Nanobody design against a Burkholderia antitoxin protein

The target is the antitoxin Xre/MbcA/ParS-like toxin-binding domain-containing protein from Burkholderia.

Target sequence: MVERVPEVVWNKLVNLVQKMVNESGEPEGFDAKKWLCTWLHEEVPSLGWRKPVTYLDTADGEELVARTLLSMQTGAYR

Starting nanobody, numbered sequentially along the chain: EVQLVESGGGLVQPGGSLRLSCAASGFTLSDYDNAWYRQAPGKGRELVAGIDTGGTPHYADSVKGRFTISRDNAKNTLYLQMNSLRPEDTAVYYCAARQPAYVGYTDRSSYWGQGTLVTVSS

A model of the two together, with the target as the first chain:
């Protein structure tokens, strides 16, 4: 599903998501790779309703996706 | 009971107009990101227009300037005004509501209507 994303970029984003959940979410049982794979392919309003995966072919796009993740709430509220 | 019910589809000539409605019950539309998608025969479903929880609209390039998305919070209803219709706009149109994404949250509610057929034919 994410084989077209360079491994370095993929690992960076997985680690970012895992860190965010470890620090402010509910990390027990959380699968950062699965969550990220799903999110990369959803239309995101703050990214102009584009899929984040479409930004990952440039360094500027990688940074935009990382900043987008950092601005999002973690999933503590149910 | 949660429902999204689309209406307003039909047959229209090229250059014509239609207004689609999507009435929501059982939840508050404005707590969700709302969107209209469409699926033409033999094609995948594609985003047509979206409106986020803050009310900011977005349009696919193929419909910009012709379609207008809006939400009436008092009526809990999403609209799509479609002007200058083309045969390429022929599709089943779906109303959708999706909880905003939270990092680490996988249990997001996503609701879809049944679809309403729009046929643009000369």
């Amino acid at each position: 599903m994410v084989e077209r994303v360079p491994e370095v970029v993929w690992n960076k984003l997985v680690n970012l998501v895992q860190k965010m959940v470890n620090e402010s979410g509910e990390p027990e049982g959380f699968d950062a790779k699965k969550w990220l794979c799903t999110w990369l392919h959803e239309e995101v309003p703050s990214l102009g309703w584009r899929k984040p995966v479409t930004y990952l072919d440039t360094a500027d796009g990688e940074e935009l996706v990382a900043r987008t993740l950092l601005s999002m709430q973690t999933g503590a509220y149910r | 009971e949660v429902q999204l019910v689309e209406s307003g589809g039909g047959l229209v000539q090229p250059g014509g107009s239609l207004r689609l409605s999507c009435a929501a019950s059982g939840f508050t539309l404005s707590d969700y990101d709302n969107a209209w998608y469409r699926q033409a025969p033999g094609k995948g479903r594609e985003l047509v227009a979206g409106i986020d929880t803050g009310g900011t609209p977005h349009y696919a390039d193929s419909v910009k300037g012709r379609f207008t998305i809006s939400r009436d919070n008092a009526k809990n209803t999403l609209y799509l005004q479609m002007n200058s219709l083309r045969p390429e706009d022929t599709a089943v149109y779906y109303c959708a509501a999706r909880q905003p994404a939270y990092v680490g949250y996988t249990d997001r509610s996503s609701y879809w209507g049944q679809g309403t057929l729009v046929t643009v034919s000369s």

None of these binders has been made or assayed; all structures and binding effects are predictions.

1. The short version for H58G: likely better binding than the starting design. In CDR2, H58 hydrogen-bonds to the backbone of target G48 and rests against target W49, whereas glycine only grazes W49. Elsewhere, binder D61 gains a salt bridge with target R50, and binder Y105 loses contact with target G75. Removing the ring may let the binder settle where the opposite charges can pair. This mutant becomes the incumbent.

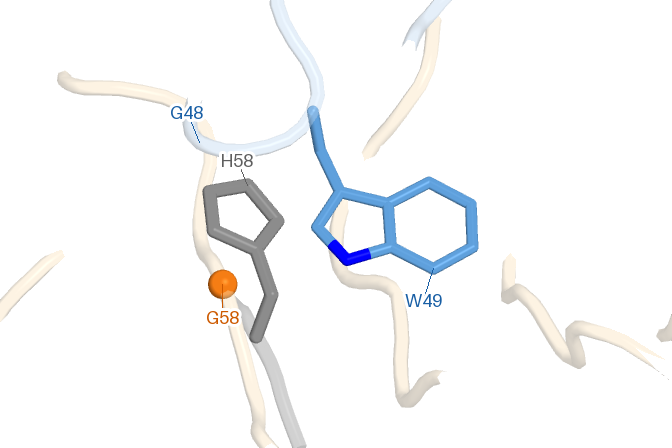
H58G beside target G48 and W49, with the old side chain gray, the new one orange and target residues blue. In every panel, a dashed line is a polar contact in that particular model; the text counts only contacts that most of the models share.

2. Carrying G50F, the binder is predicted to bind less well than the incumbent. G50 in CDR2 only brushes target W49, while phenylalanine lies against both P45 and W49. However, binder Y37 loses its hydrogen bond to target E43, and binder D61 its salt bridge to target R50. The ring seems to fit at the expense of these polar contacts, and G50 stays.

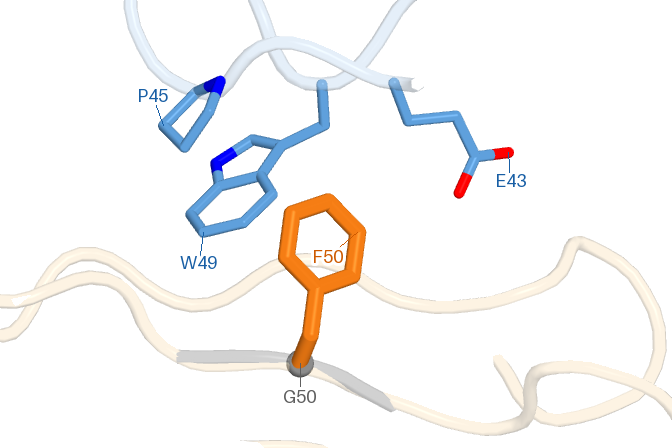
G50F with target E43, P45 and W49, the old binder laid onto the new pose.

3. In the V103L mutant, modelled binding is about as strong as in the incumbent. V103 in CDR3 sits in a hydrophobic patch formed by target M20, W35 and M72. Leucine keeps those contacts, adds target V17 and T74, and makes backbone hydrogen bonds with target Q73 and G75, as valine does in the starting design. The patch appears to accept either aliphatic side chain, and valine is retained.

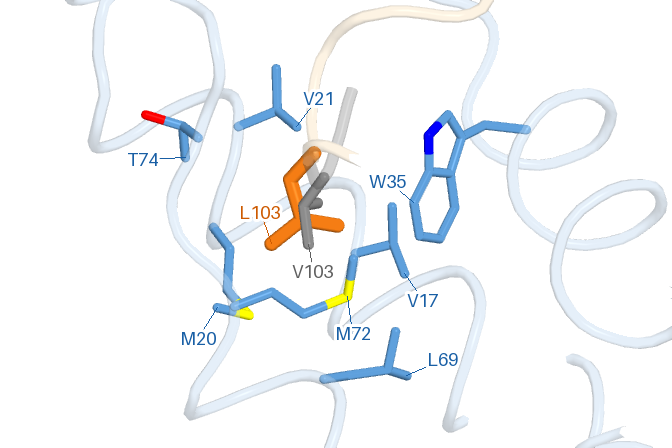
V103L among target V17, M20, V21, W35, L69, M72 and T74.

4. The short version for V103W with R108S: likely worse binding. Tryptophan extends beyond the valine's contacts to target V17, V21, L69 and Q73, and hydrogen-bonds to the L69 backbone. Further along CDR3, serine gives up the R108 salt bridge to target E42. Binder A101 gains contact with target M72, while binder Y105 loses its backbone hydrogen bond to target W35. Either edit could be responsible, and neither is kept.

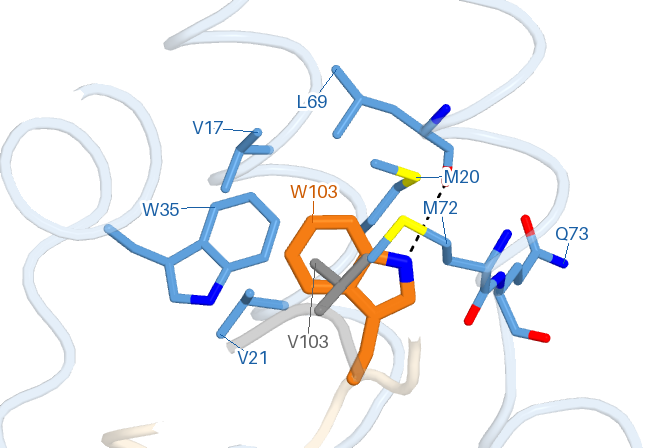
V103W among target V17, M20, V21, W35, L69, M72 and Q73.

5. Carrying A101F, the binder is essentially unchanged in predicted binding. A101 in CDR3 makes only glancing contact with target W39 and M72, whereas phenylalanine presses against target W35, W39 and E42. Binder R98 also gains a salt bridge to target E42, and binder Y105 regains target G75. The contacts do not explain why these additions bring no benefit. Alanine remains.

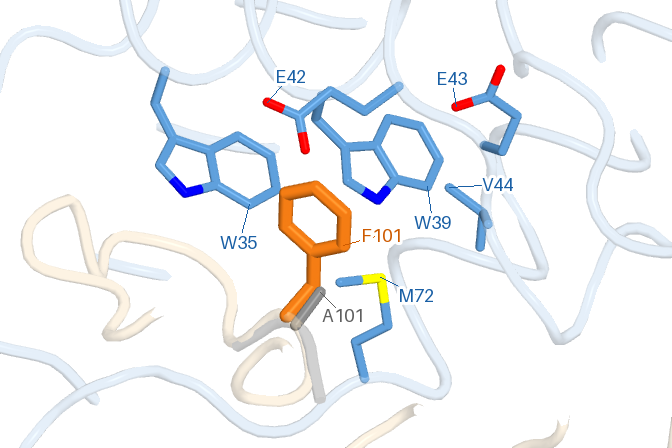
A101F with target W35, W39, E42, E43, V44 and M72.

6. In the D52E mutant, computed binding is weaker than in the incumbent. Both acids lie against target P45 from CDR2, so the direct contact is much the same. The visible loss is the hydrogen bond from binder Y37 to target E43, perhaps because the longer side chain nudges the surrounding interface. The edit is dropped.

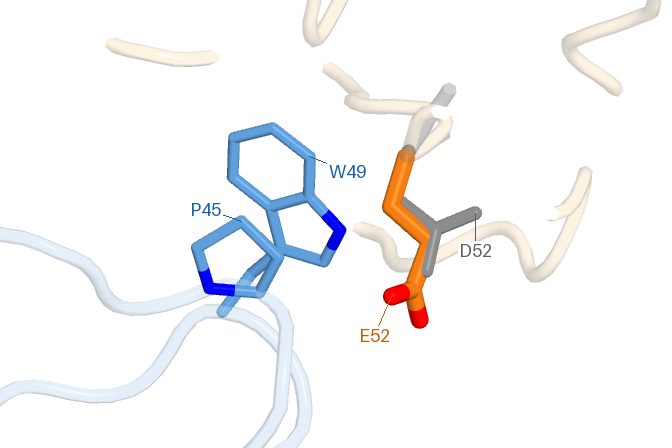
D52E beside target P45 and W49.

7. The short version for G50I: likely far worse binding. Glycine sits lightly against target W49, but with isoleucine the binder cannot be placed reliably, so there are no new contacts to interpret. Together with G50F, this suggests little room for bulk here, and branching next to the backbone may be especially awkward. The incumbent stands.

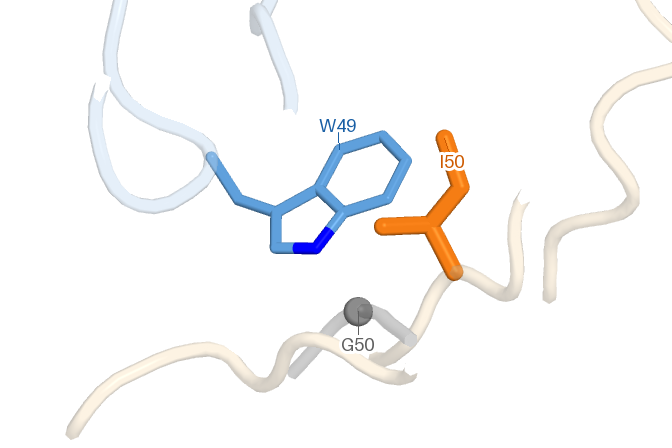
G50I beside target W49.

8. Carrying Y105F, the binder is expected to bind more weakly than the incumbent. Y105 in CDR3 hydrogen-bonds through its backbone to target W35. Without the hydroxyl, the ring moves in among target V17, M20, V21, F30, W35 and M72, and binder V103 loses its hold on that patch. Binder R98 gains a salt bridge to target E42, but displacing the valine apparently costs more. The mutant is set aside.

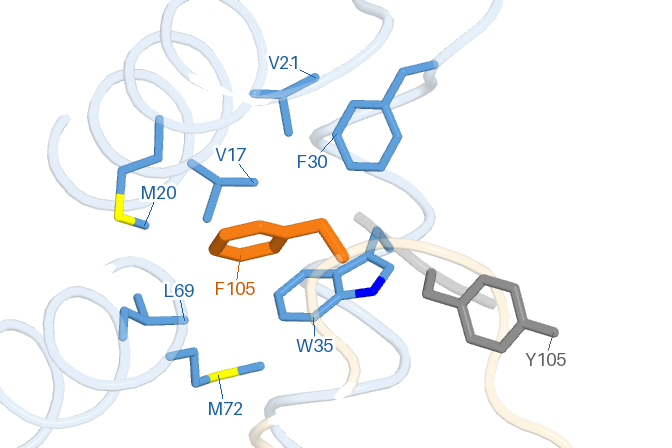
Y105F among target V17, M20, V21, F30, W35, L69 and M72.

9. In the R98P mutant, predicted binding is far weaker than in the incumbent. R98, near the start of CDR3, only skims target E42 and E43 in the incumbent, yet the mutant has no dependable placement on the target. Proline removes a positive charge beside those acids and also restricts the backbone, which could distort the whole loop. Arginine stays.

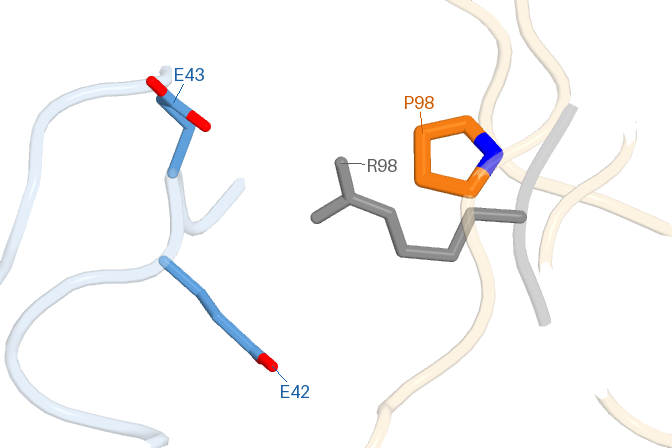
R98P with target E42 and E43, the mutant laid onto the earlier design's pose.

10. The short version for R108K: likely worse binding. R108 forms a salt bridge with target E42, whereas lysine finds no lasting partner despite having the same charge. The hydrogen bond from binder Y37 to target E43 also goes. Arginine's reach and broad guanidinium group probably matter here, and it is retained.

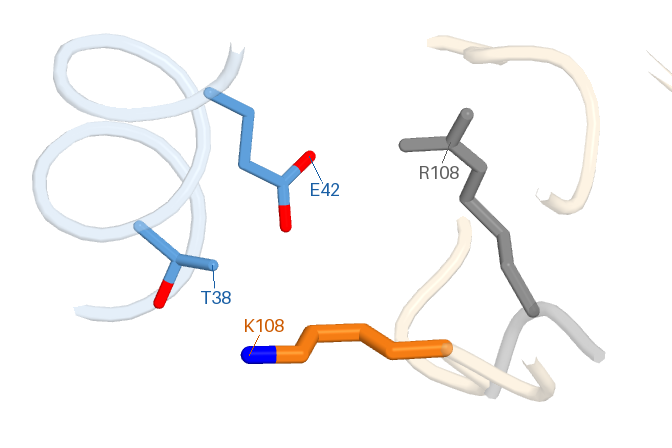
R108K near target T38 and E42.

11. Carrying R108Y, the binder is impaired in modelled binding relative to the incumbent. Tyrosine cannot replace the salt bridge to target E42 and makes no stable contact of its own. Serine and lysine lose the same bridge, which supports reading it as a useful anchor. The edit is not kept.

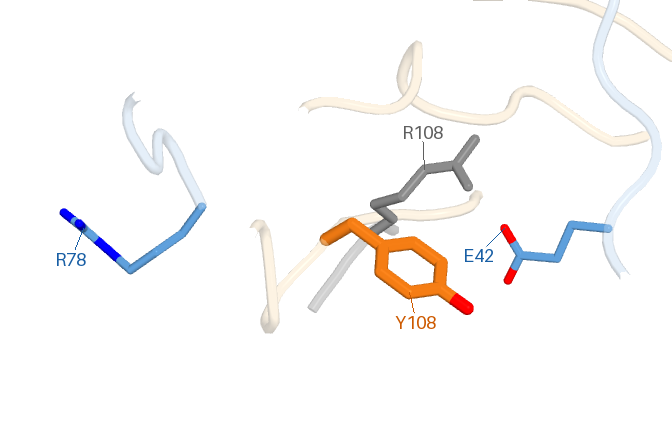
R108Y near target E42 and R78.

12. In the G104L mutant, binding is predicted to be weaker than in the incumbent. G104 in CDR3 lies just within reach of target V21, F30 and W35. Leucine leans on W35, but the pose shifts: binder V103 leaves target M20 and W35, and binder D61 parts from target R50. A side chain here seems to crowd out the neighboring valine, and glycine stays.

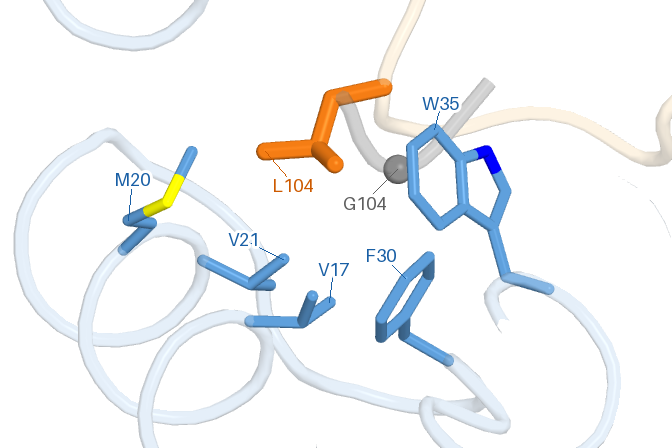
G104L with target V17, M20, V21, F30 and W35.

13. The short version for G104V: likely worse binding. Unlike glycine, the new valine sits against target M20, W35 and M72, with a backbone hydrogen bond to W35, and binder V103 loses that patch. In the shifted pose, binder R98 forms a salt bridge with target E43 and binder Y105 meets target V21 and S24, without making up the loss. Both edits at 104 suggest that glycine lets the loop seat V103. The incumbent is unchanged.

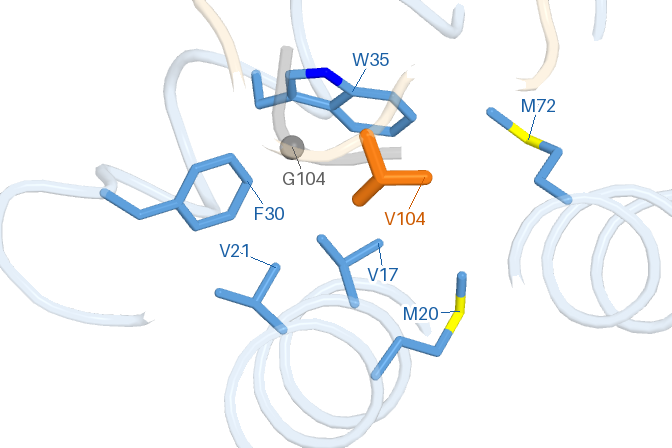
G104V with target V17, M20, V21, F30, W35 and M72.

14. Carrying Y102I, the binder is improved in predicted binding over the incumbent. Y102 in CDR3 lies against target A76 and Y77. Isoleucine instead contacts target Q73 and T74, and its backbone hydrogen-bonds to target W35, restoring a bond present in the starting design. The smaller side chain may fit more closely along the target's C-terminal loop. This mutant, with H58G and Y102I, becomes the incumbent.

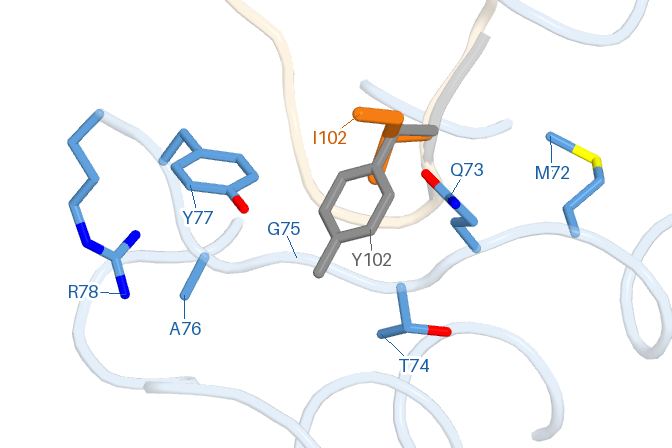
Y102I along the target stretch from M72 to R78.

15. In the Y105F mutant of this new incumbent, computed binding is weaker. Y105 has a backbone hydrogen bond to target W35 and rests on target Y77. Phenylalanine trades these for contact and a backbone-to-backbone hydrogen bond with target E26, while binder R108 loses its salt bridge to target E42. As in mutant 8, the edit appears to rearrange CDR3 at the cost of an anchor. The incumbent stands.

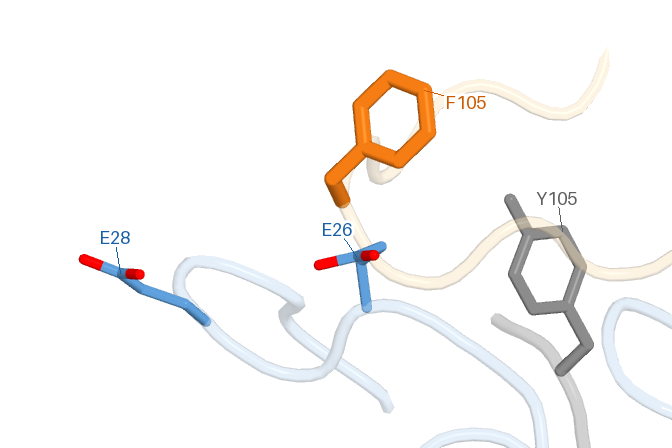
Y105F with target E26 and E28, the old binder laid onto the new pose.

16. The short version for D33N with Y105F: likely better binding. In CDR1, D33 contacts target P45, whereas neutral N33 lies against target W49. F105 loses the tyrosine's contact with target Y77 but keeps the backbone hydrogen bond to target W35. Only D33N separates this mutant from the previous one, so it accounts for the recovery, though its effect without Y105F is untested. Removing a negative charge may suit a target surface bearing E42 and E43. Both edits are kept.

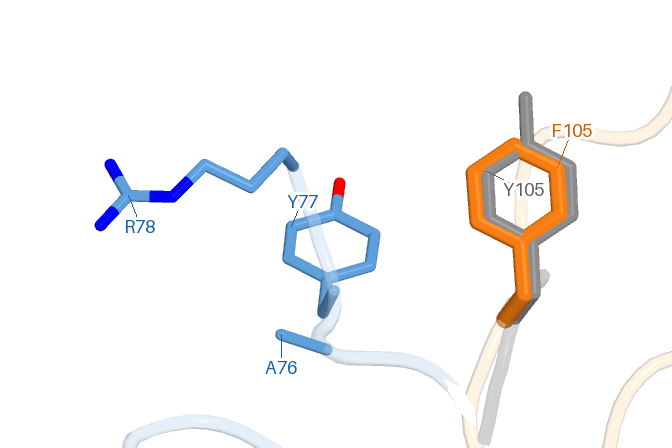
Y105F beside target A76, Y77 and R78.

The best design overall carries D33N, H58G, Y102I and Y105F. It is predicted to bind far better than the starting nanobody, with moderate confidence in the modelled interface.

Final sequence: EVQLVESGGGLVQPGGSLRLSCAASGFTLSDYNNAWYRQAPGKGRELVAGIDTGGTPGYADSVKGRFTISRDNAKNTLYLQMNSLRPEDTAVYYCAARQPAIVGFTDRSSYWGQGTLVTVSS

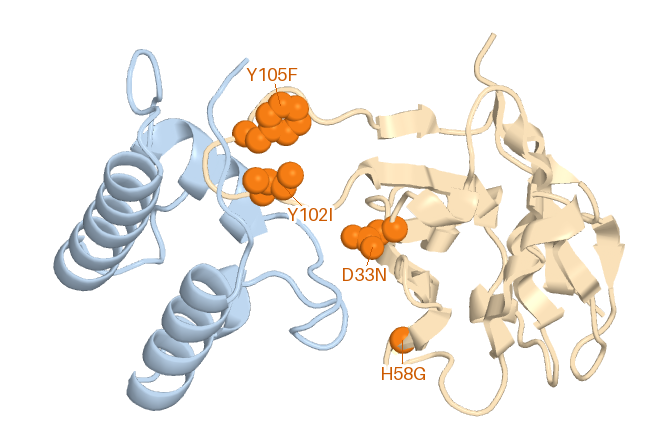
The final complex, with the target pale blue, the binder pale orange and side chains that differ from the start as orange spheres.

The predictions favor a binder whose CDR3 places a medium aliphatic side chain at 103, valine or leucine, against target M20, W35 and M72. Backbone hydrogen bonds support it, from 103 to target Q73 and G75 and from 102 and 105 to target W35. Isoleucine is preferred to tyrosine at 102, and glycine is preferred at 104. Arginines at 98 and 108 suit the acidic target loop, where both pair with E42 in the final model.

Outside CDR3, the favored binder has glycine at 50 and 58, N33 and L47 against target W49, and D52 against target P45. The framework supplies polar contacts, from Y37 to target E43 and from D61 to target R50, although binder K64 puts a like charge near that arginine.

The predictions disfavor bulk at binder positions 50 and 104, proline at 98, glutamate at 52, replacing R108, and Y105F without D33N. Added hydrophobic contact is not expected to help when it displaces binder V103 or breaks the existing polar contacts.